# Designing a minibinder against PilX5

A tryptophan, the only one in the sequence shown, sits on a helix at the mostly helical site considered here. The site belongs to PilX5, a protein from Enterobacterales, and the binder is a 72-residue miniprotein. All structures and binding outcomes below come from computation, and none has been measured.

Target sequence: MTNIYKQGNSYISDFTSNPEGALSSQAKNLFSKYGAFDMCNTGYERNDNLCKARIVSTAASIEQGNEINKQLSSAMSQIQSLSSRIEASKDIKESQDLANALQAQSLKMQAIKMQYDVWNNKNKADHEMLVTQEQEAFIKQQKEAEPLTFD

Starting binder: MSAPRRRLLPPLTPIRRIVLPMYDGVGETSDDSDDDAFDEIRRLLARFLRLIDRVEAAVDARADGDDDDDDD

The starting design has no reliably predicted position on the target. Each step changes the best design so far and is compared with it, and only improvements are carried forward. All changes are to the binder.

## Step 1: Leu45Tyr

With Leu45Tyr, predicted affinity decreases relative to the starting design. The change puts a larger, more polar aromatic side chain on the binder's second helix. Neither version settles into a dependable pose, so contacts cannot explain the drop. Leu45 stays.

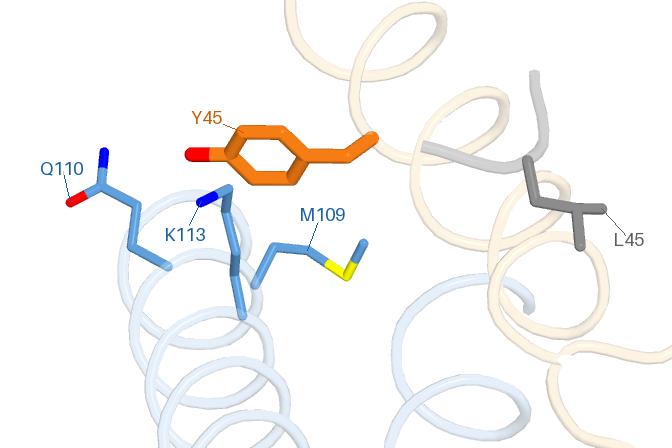
Leu45Tyr near target Met109, Gln110 and Lys113, with the old binder laid onto the new pose; close-ups show the old side chain in gray, the new in orange and target residues in blue. The close-ups each come from a single predicted structure, whose polar contacts are dashed; the text follows the consensus of the predictions, so the two can differ.

## Step 2: Arg62Ser

In simulations of the complex, the Arg62Ser variant is predicted to bind less favorably than the starting design. A long, positively charged side chain on the second helix becomes a short, neutral one. Placement on the target remains uncertain, leaving no contacts to interpret, and Arg62 is retained.

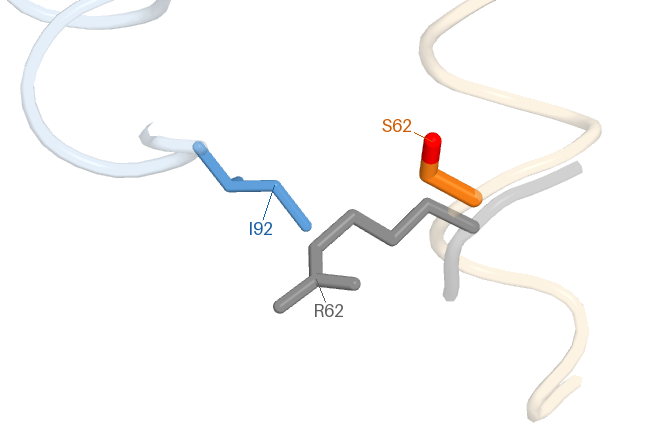
Arg62Ser near target Ile92, with the old binder laid onto the new pose.

## Step 3: Phe38Tyr

Phe38Tyr is expected to raise affinity greatly, and the variant becomes the best design so far. The binder now has a well-defined pose. Tyr38, on its second helix, lies against target Tyr116, Trp119 and Asn120 and hydrogen bonds to Asn120 and Asn123.

The only addition is a hydroxyl group. This patch mixes aromatic rings with amides, and tyrosine can complement both, which probably fixes the binder in one position.

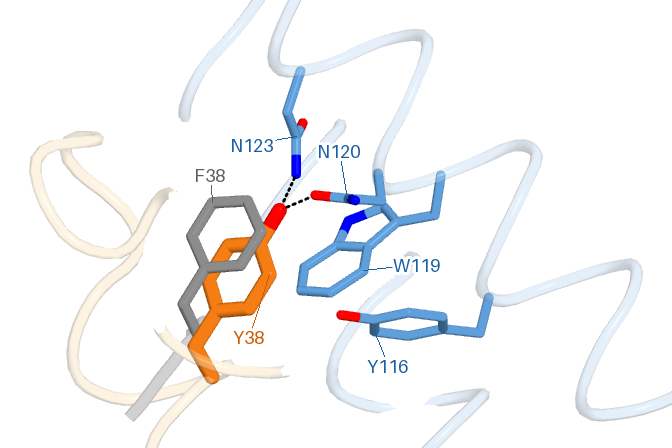
Phe38Tyr with target Tyr116, Trp119, Asn120 and Asn123.

## Step 4: Leu51Gln

With Leu51Gln, predicted affinity falls sharply. Leu51, on the second helix, rests on target Met76, Ile79 and Gln80. Glutamine still touches Met76 and Gln80 and adds a hydrogen bond to the latter, but gives up Ile79. Elsewhere, binder Ile15 loses target Gln105 and Met109, and binder Phe48 loses target Ala75.

The new hydrogen bond appears to be poor compensation for looser hydrophobic packing. Leu51 stays.

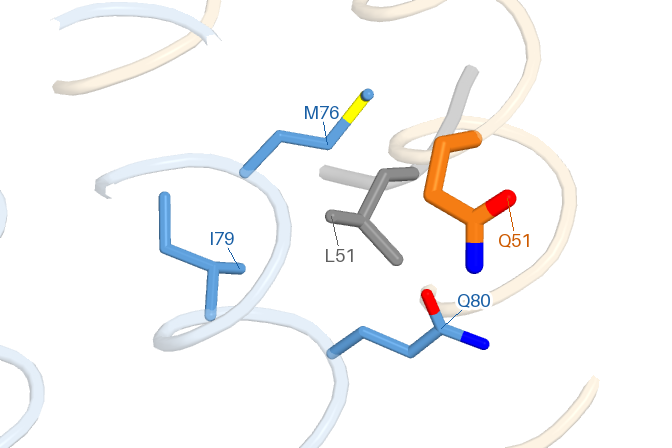
Leu51Gln with target Met76, Ile79 and Gln80.

## Step 5: Met22Ile

The Met22Ile variant is computed to bind far less favorably and is discarded. Met22, on the first helix, lies against target Lys113 and Tyr116, whereas the isoleucine variant has no reliable pose. A flexible, unbranched methionine may fit along the lysine chain and tyrosine ring in a way that the shorter, branched isoleucine cannot.

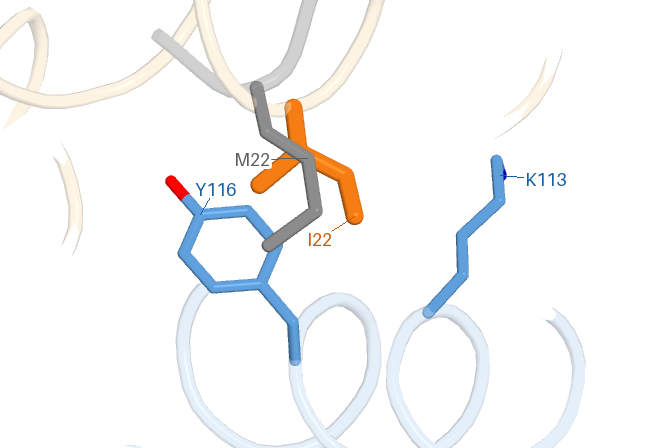
Met22Ile with target Lys113 and Tyr116.

## Step 6: Leu12Ile

Leu12Ile is expected to lower affinity substantially, so Leu12 remains. This first-helix leucine meets target Leu102, and the binder's placement becomes uncertain once it is replaced. The two side chains have the same size and similar hydrophobicity, which points to shape: isoleucine branches closer to the backbone and may sit less well in the helix or against Leu102.

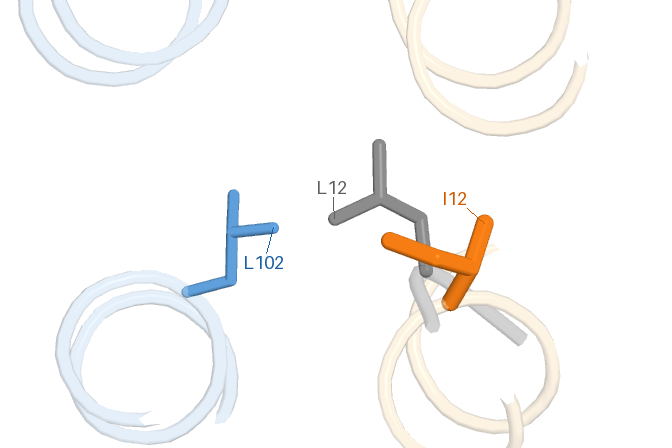
Leu12Ile near target Leu102, with the variant laid onto the earlier pose.

## Step 7: Phe48Tyr and Arg62Gln

With Phe48Tyr and Arg62Gln together, predicted affinity drops steeply, and neither is kept. Both lie on the second helix. Phe48 is surrounded by target Leu72, Ala75, Met76, Ile79 and Met109. Arg62 touches target Ile86 and Glu87 and hydrogen bonds to the Ile86 backbone. The variant has no dependable pose.

A hydroxyl at position 48 would find no obvious partner among these nonpolar side chains, unlike the one at position 38. Glutamine also lacks arginine's reach and charge, so either change could be responsible.

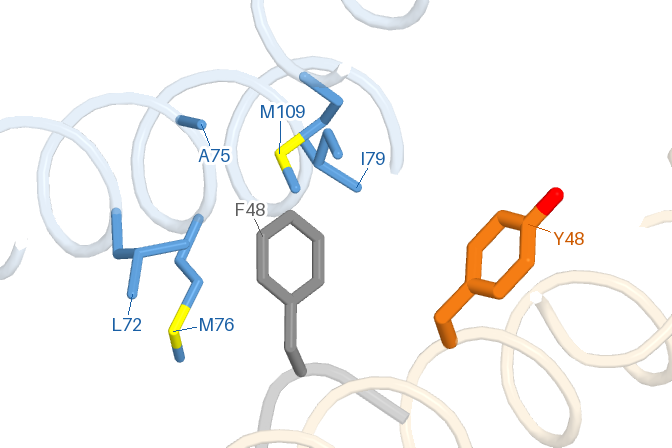
Phe48Tyr near target Leu72, Ala75, Met76, Ile79 and Met109, with the variant laid onto the earlier pose.

## Step 8: Leu45Ile

In simulation, the Leu45Ile variant is predicted to bind much less favorably, and it is set aside. In the best design so far, Leu45 leans on target Leu72; with isoleucine, the complex is no longer well defined. Tyrosine also fared worse here, though in a design without a settled pose. The position seems to prefer leucine's particular shape.

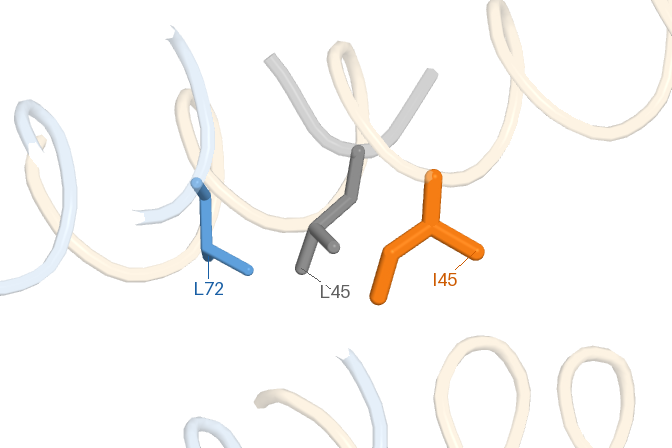
Leu45Ile with target Leu72.

## Step 9: Ile15Met and Thr29Tyr

Ile15Met with Thr29Tyr is expected to weaken binding greatly, and the pair is dropped. Ile15, on the first helix, contacts target Ile79, Gln105, Ser106 and Met109. Thr29, in a loop, hydrogen bonds to target Asn120 and touches Lys124. The variant cannot be placed with confidence.

Methionine may fill the space at position 15 less snugly, or tyrosine may be too long to preserve the loop's hydrogen bond. This step cannot separate the two.

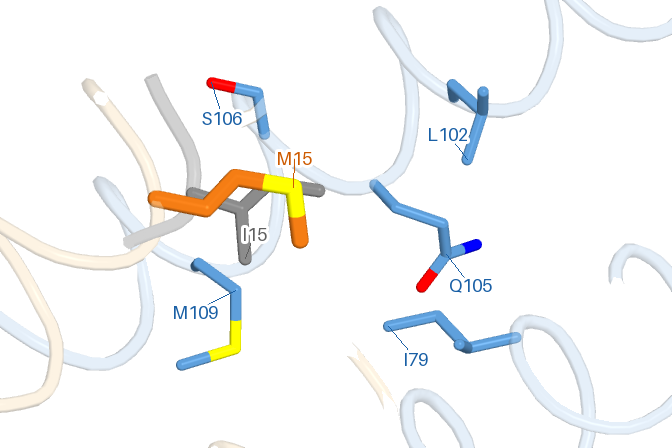
Ile15Met with target Ile79, Leu102, Gln105, Ser106 and Met109.

## Step 10: Ala37Leu

With Ala37Leu, predicted affinity decreases markedly, and Ala37 stays. The alanine, on the second helix, sits against target Trp119, while the leucine variant lacks a reliable pose. Leucine suits an aromatic neighbor chemically, so the likelier problem is that it extends too far for the available space.

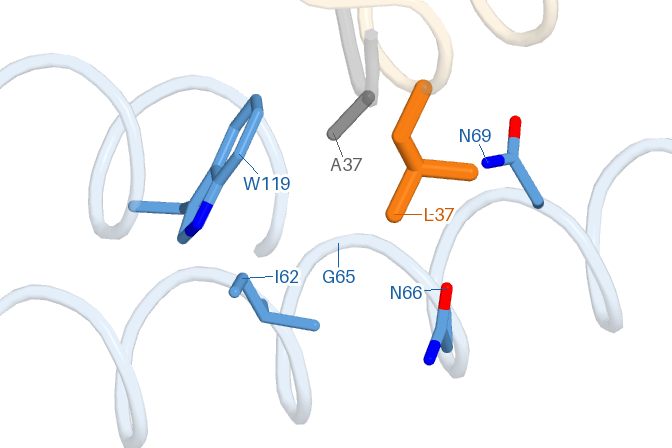
Ala37Leu near target Ile62, Gly65, Asn66, Asn69 and Trp119, with the variant laid onto the earlier pose.

## Step 11: Tyr38Thr

The Tyr38Thr variant is modelled as binding far less favorably, and the arrangement of the complex becomes uncertain. Threonine keeps a hydroxyl but has no ring to set against target Tyr116 and Trp119. It is probably also too short to reach Asn120 and Asn123 as tyrosine does. Tyr38 is retained.

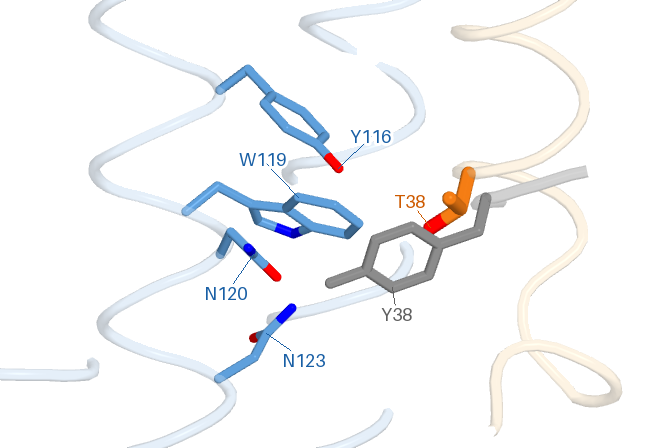
Tyr38Thr with target Tyr116, Trp119, Asn120 and Asn123.

## Step 12: Ile15Thr

Ile15Thr is expected to lower affinity by a wide margin and is not kept. No dependable pose remains. Threonine branches like isoleucine but is smaller and polar, so it likely makes a poorer partner for target Ile79 and Met109. Made alone, this change shows that the prediction is sensitive to position 15 itself.

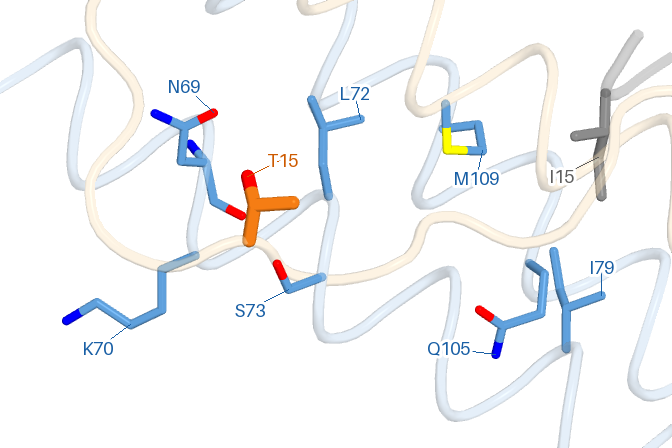
Ile15Thr near target Asn69, Leu72, Ile79, Gln105 and Met109, with the variant laid onto the earlier pose.

## Step 13: Asp32His

With Asp32His, predicted affinity roughly matches that of the best design so far. Neither side chain makes a lasting target contact from this loop position, which probably explains the tolerance. Binder Tyr38 loses its contact with target Tyr116, at no evident cost. With nothing gained, Asp32 stays.

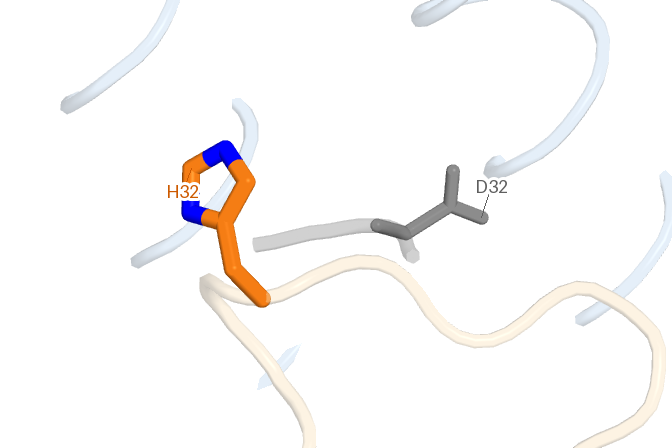
Asp32His, with the old binder laid onto the new pose and no target residue close enough to draw.

## Step 14: Ser33Asp

In simulation, the Ser33Asp variant is predicted to bind about as favorably as the best design so far. This neighboring loop position also stays clear of the target, so the added negative charge seems to have little to attract or repel there. Ser33 is retained.

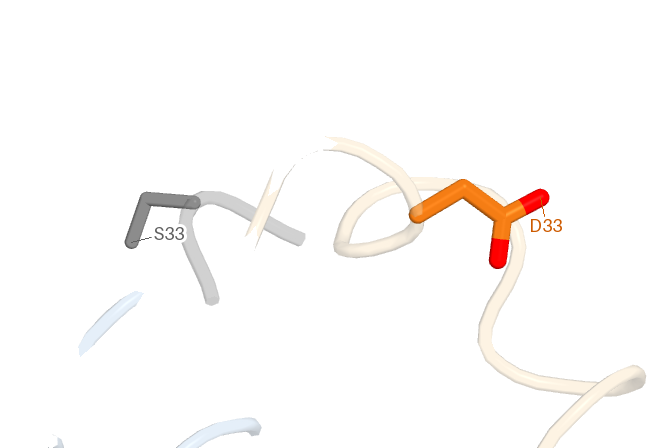
Ser33Asp, with the old binder laid onto the new pose and no target residue close enough to draw.

## Step 15: Ile15Asn and Ile41Leu

Ile15Asn with Ile41Leu is expected to reduce affinity severely, and both are discarded. Ile41, on the second helix, touches target Ile68, Tyr116 and Trp119, and its backbone hydrogen bonds to Asn69. The variant has no settled pose.

Asparagine brings a polar group to position 15, as threonine did, and could be enough to account for the loss. The effect of leucine at position 41 remains unknown.

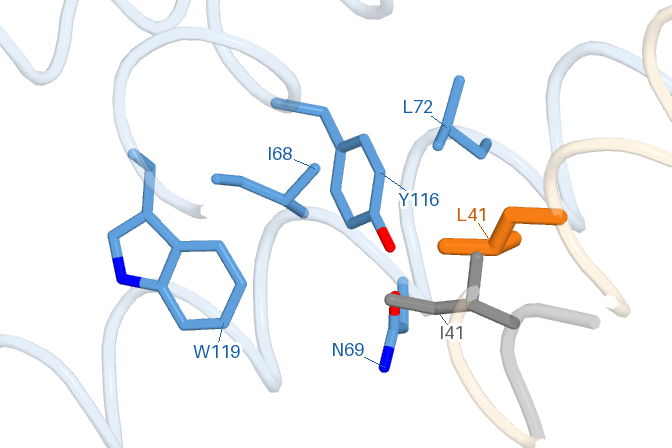
Ile41Leu with target Ile68, Asn69, Leu72, Tyr116 and Trp119.

## Step 16: Tyr38Asn

With Tyr38Asn, predicted affinity falls heavily and the pose becomes unreliable, so Tyr38 stays. Asparagine can form hydrogen bonds, but it lacks the length and aromatic face that tyrosine offers the patch around target Trp119. Taken together, phenylalanine, threonine and asparagine suggest that this position needs both a ring and a polar tip.

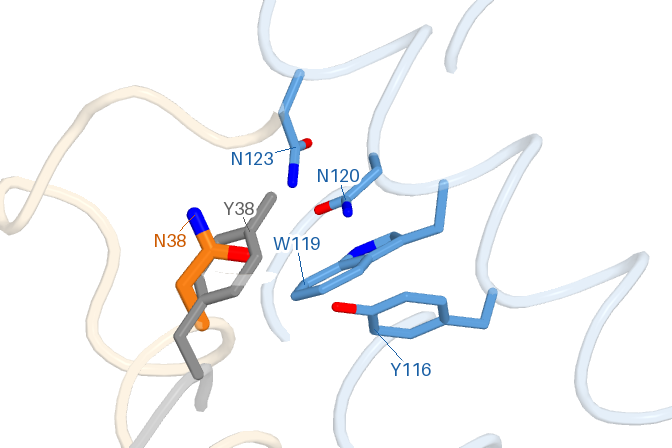
Tyr38Asn with target Tyr116, Trp119, Asn120 and Asn123.

## Step 17: Leu44Ala

The Leu44Ala variant is computed to bind more favorably and becomes the best design so far. Leu44, on the second helix, touches target Asn69, Leu72 and Met76, whereas alanine touches only Leu72. Lost contacts do not explain a gain. Possibly leucine crowds the target here, and alanine, which also favors helices, lets the binder seat more comfortably.

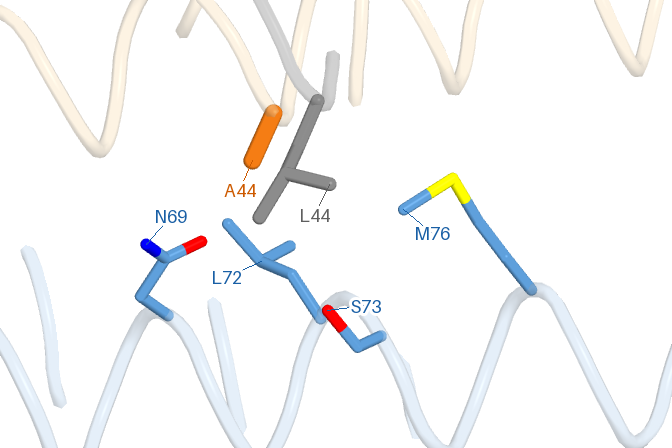
Leu44Ala with target Asn69, Leu72, Ser73 and Met76.

## Step 18: Pro4Leu and Ala37Val

Pro4Leu with Ala37Val is expected to raise affinity, and both are carried forward. Val37 keeps alanine's contact with target Trp119 and adds Ile62 and Gly65. On the first helix, Pro4 has no steady target contact, and Leu4 only grazes target Ser95. Nearby, binder Arg7 now lies against target Ser95 and hydrogen bonds to it and to Gln96. Binder Pro10 loses target Ala99, and binder Ala44 loses target Leu72.

Compact valine may fill a space that leucine overfilled in step 10, while removing proline may help the first helix position Arg7. Neither change is tested alone, so the gain belongs to the pair.

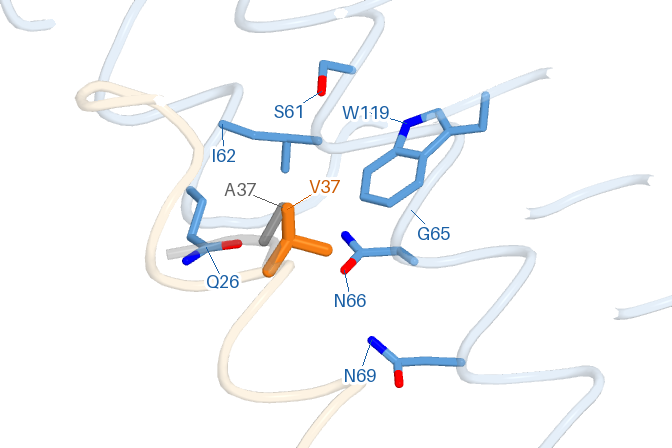
Ala37Val with target Ser61, Ile62, Gly65, Asn66, Asn69 and Trp119.

## Step 19: Leu51Gln and Arg62Leu

With Leu51Gln and Arg62Leu, predicted affinity decreases, and neither is kept. Gln51 holds on to target Ile79 and Gln80 but loses Met76. Arg62 rests on target Ile86 and Ser89 and hydrogen bonds to the Ser89 backbone; leucine only brushes both residues and cannot make that bond. Binder Ala44 regains target Leu72 and binder Ala58 reaches target Ile86, while binder Phe48 loses Leu72.

Both changed positions give up contacts, so either may contribute. The drop is milder than with Leu51Gln alone, but the underlying design differs, so this does not show that Arg62Leu helps.

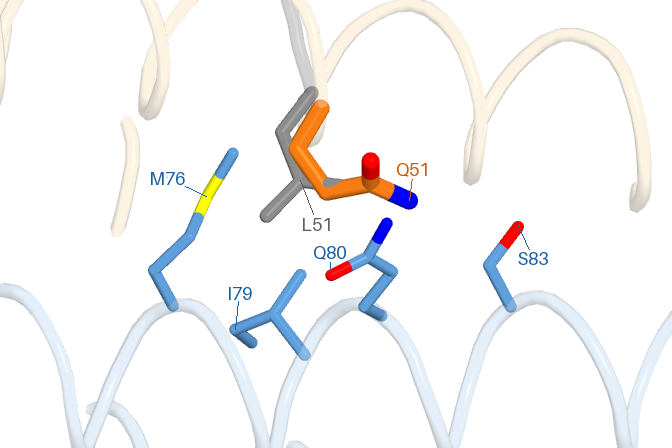
Leu51Gln with target Met76, Ile79, Gln80 and Ser83.

## The resulting design

The best design overall comes from step 18 and carries Pro4Leu, Ala37Val, Phe38Tyr and Leu44Ala. It is predicted to bind far better than the starting design, with a confidently modelled interface.

Final binder: MSALRRRLLPPLTPIRRIVLPMYDGVGETSDDSDDDVYDEIRRALARFLRLIDRVEAAVDARADGDDDDDDD

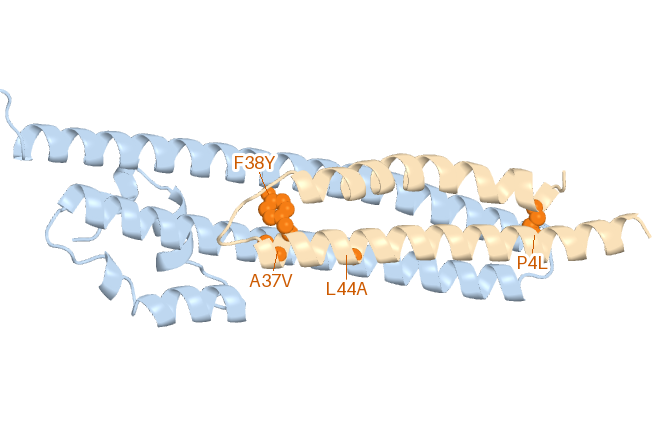
The whole final complex, with the target in pale blue, the binder in pale orange and side chains that differ from the start as orange spheres.

## What PilX5 wants from a binder

The predictions favor two helices laid along the target's helical surface, anchored by tyrosine at binder position 38. Its ring meets target Tyr116 and Trp119, and it hydrogen bonds to Asn120 and Asn123. Beside it, compact Val37 and Ile41 also contact Trp119.

Along the second helix, the predictions favor nonpolar Leu45, Phe48 and Leu51 over the target's strip of Leu72, Ala75, Met76 and Ile79, with a small alanine at position 44. On the first helix, they favor Leu12 against target Leu102, Ile15 against Gln105 and Ser106, and flexible Met22 against Lys113 and Tyr116.

Binder Arg7, Asp34 and Arg62 add modelled hydrogen bonds around the edges, though their individual worth is not established. Loop positions 32 and 33 tolerate the changes tried.

The predictions argue against polar side chains at positions 15 and 51, leucine at 37 and 44, and anything at 38 that lacks either the ring or the hydroxyl. They also disfavor isoleucine at 12, 22 and 45, where hydrophobicity seems to count for little without the matching shape.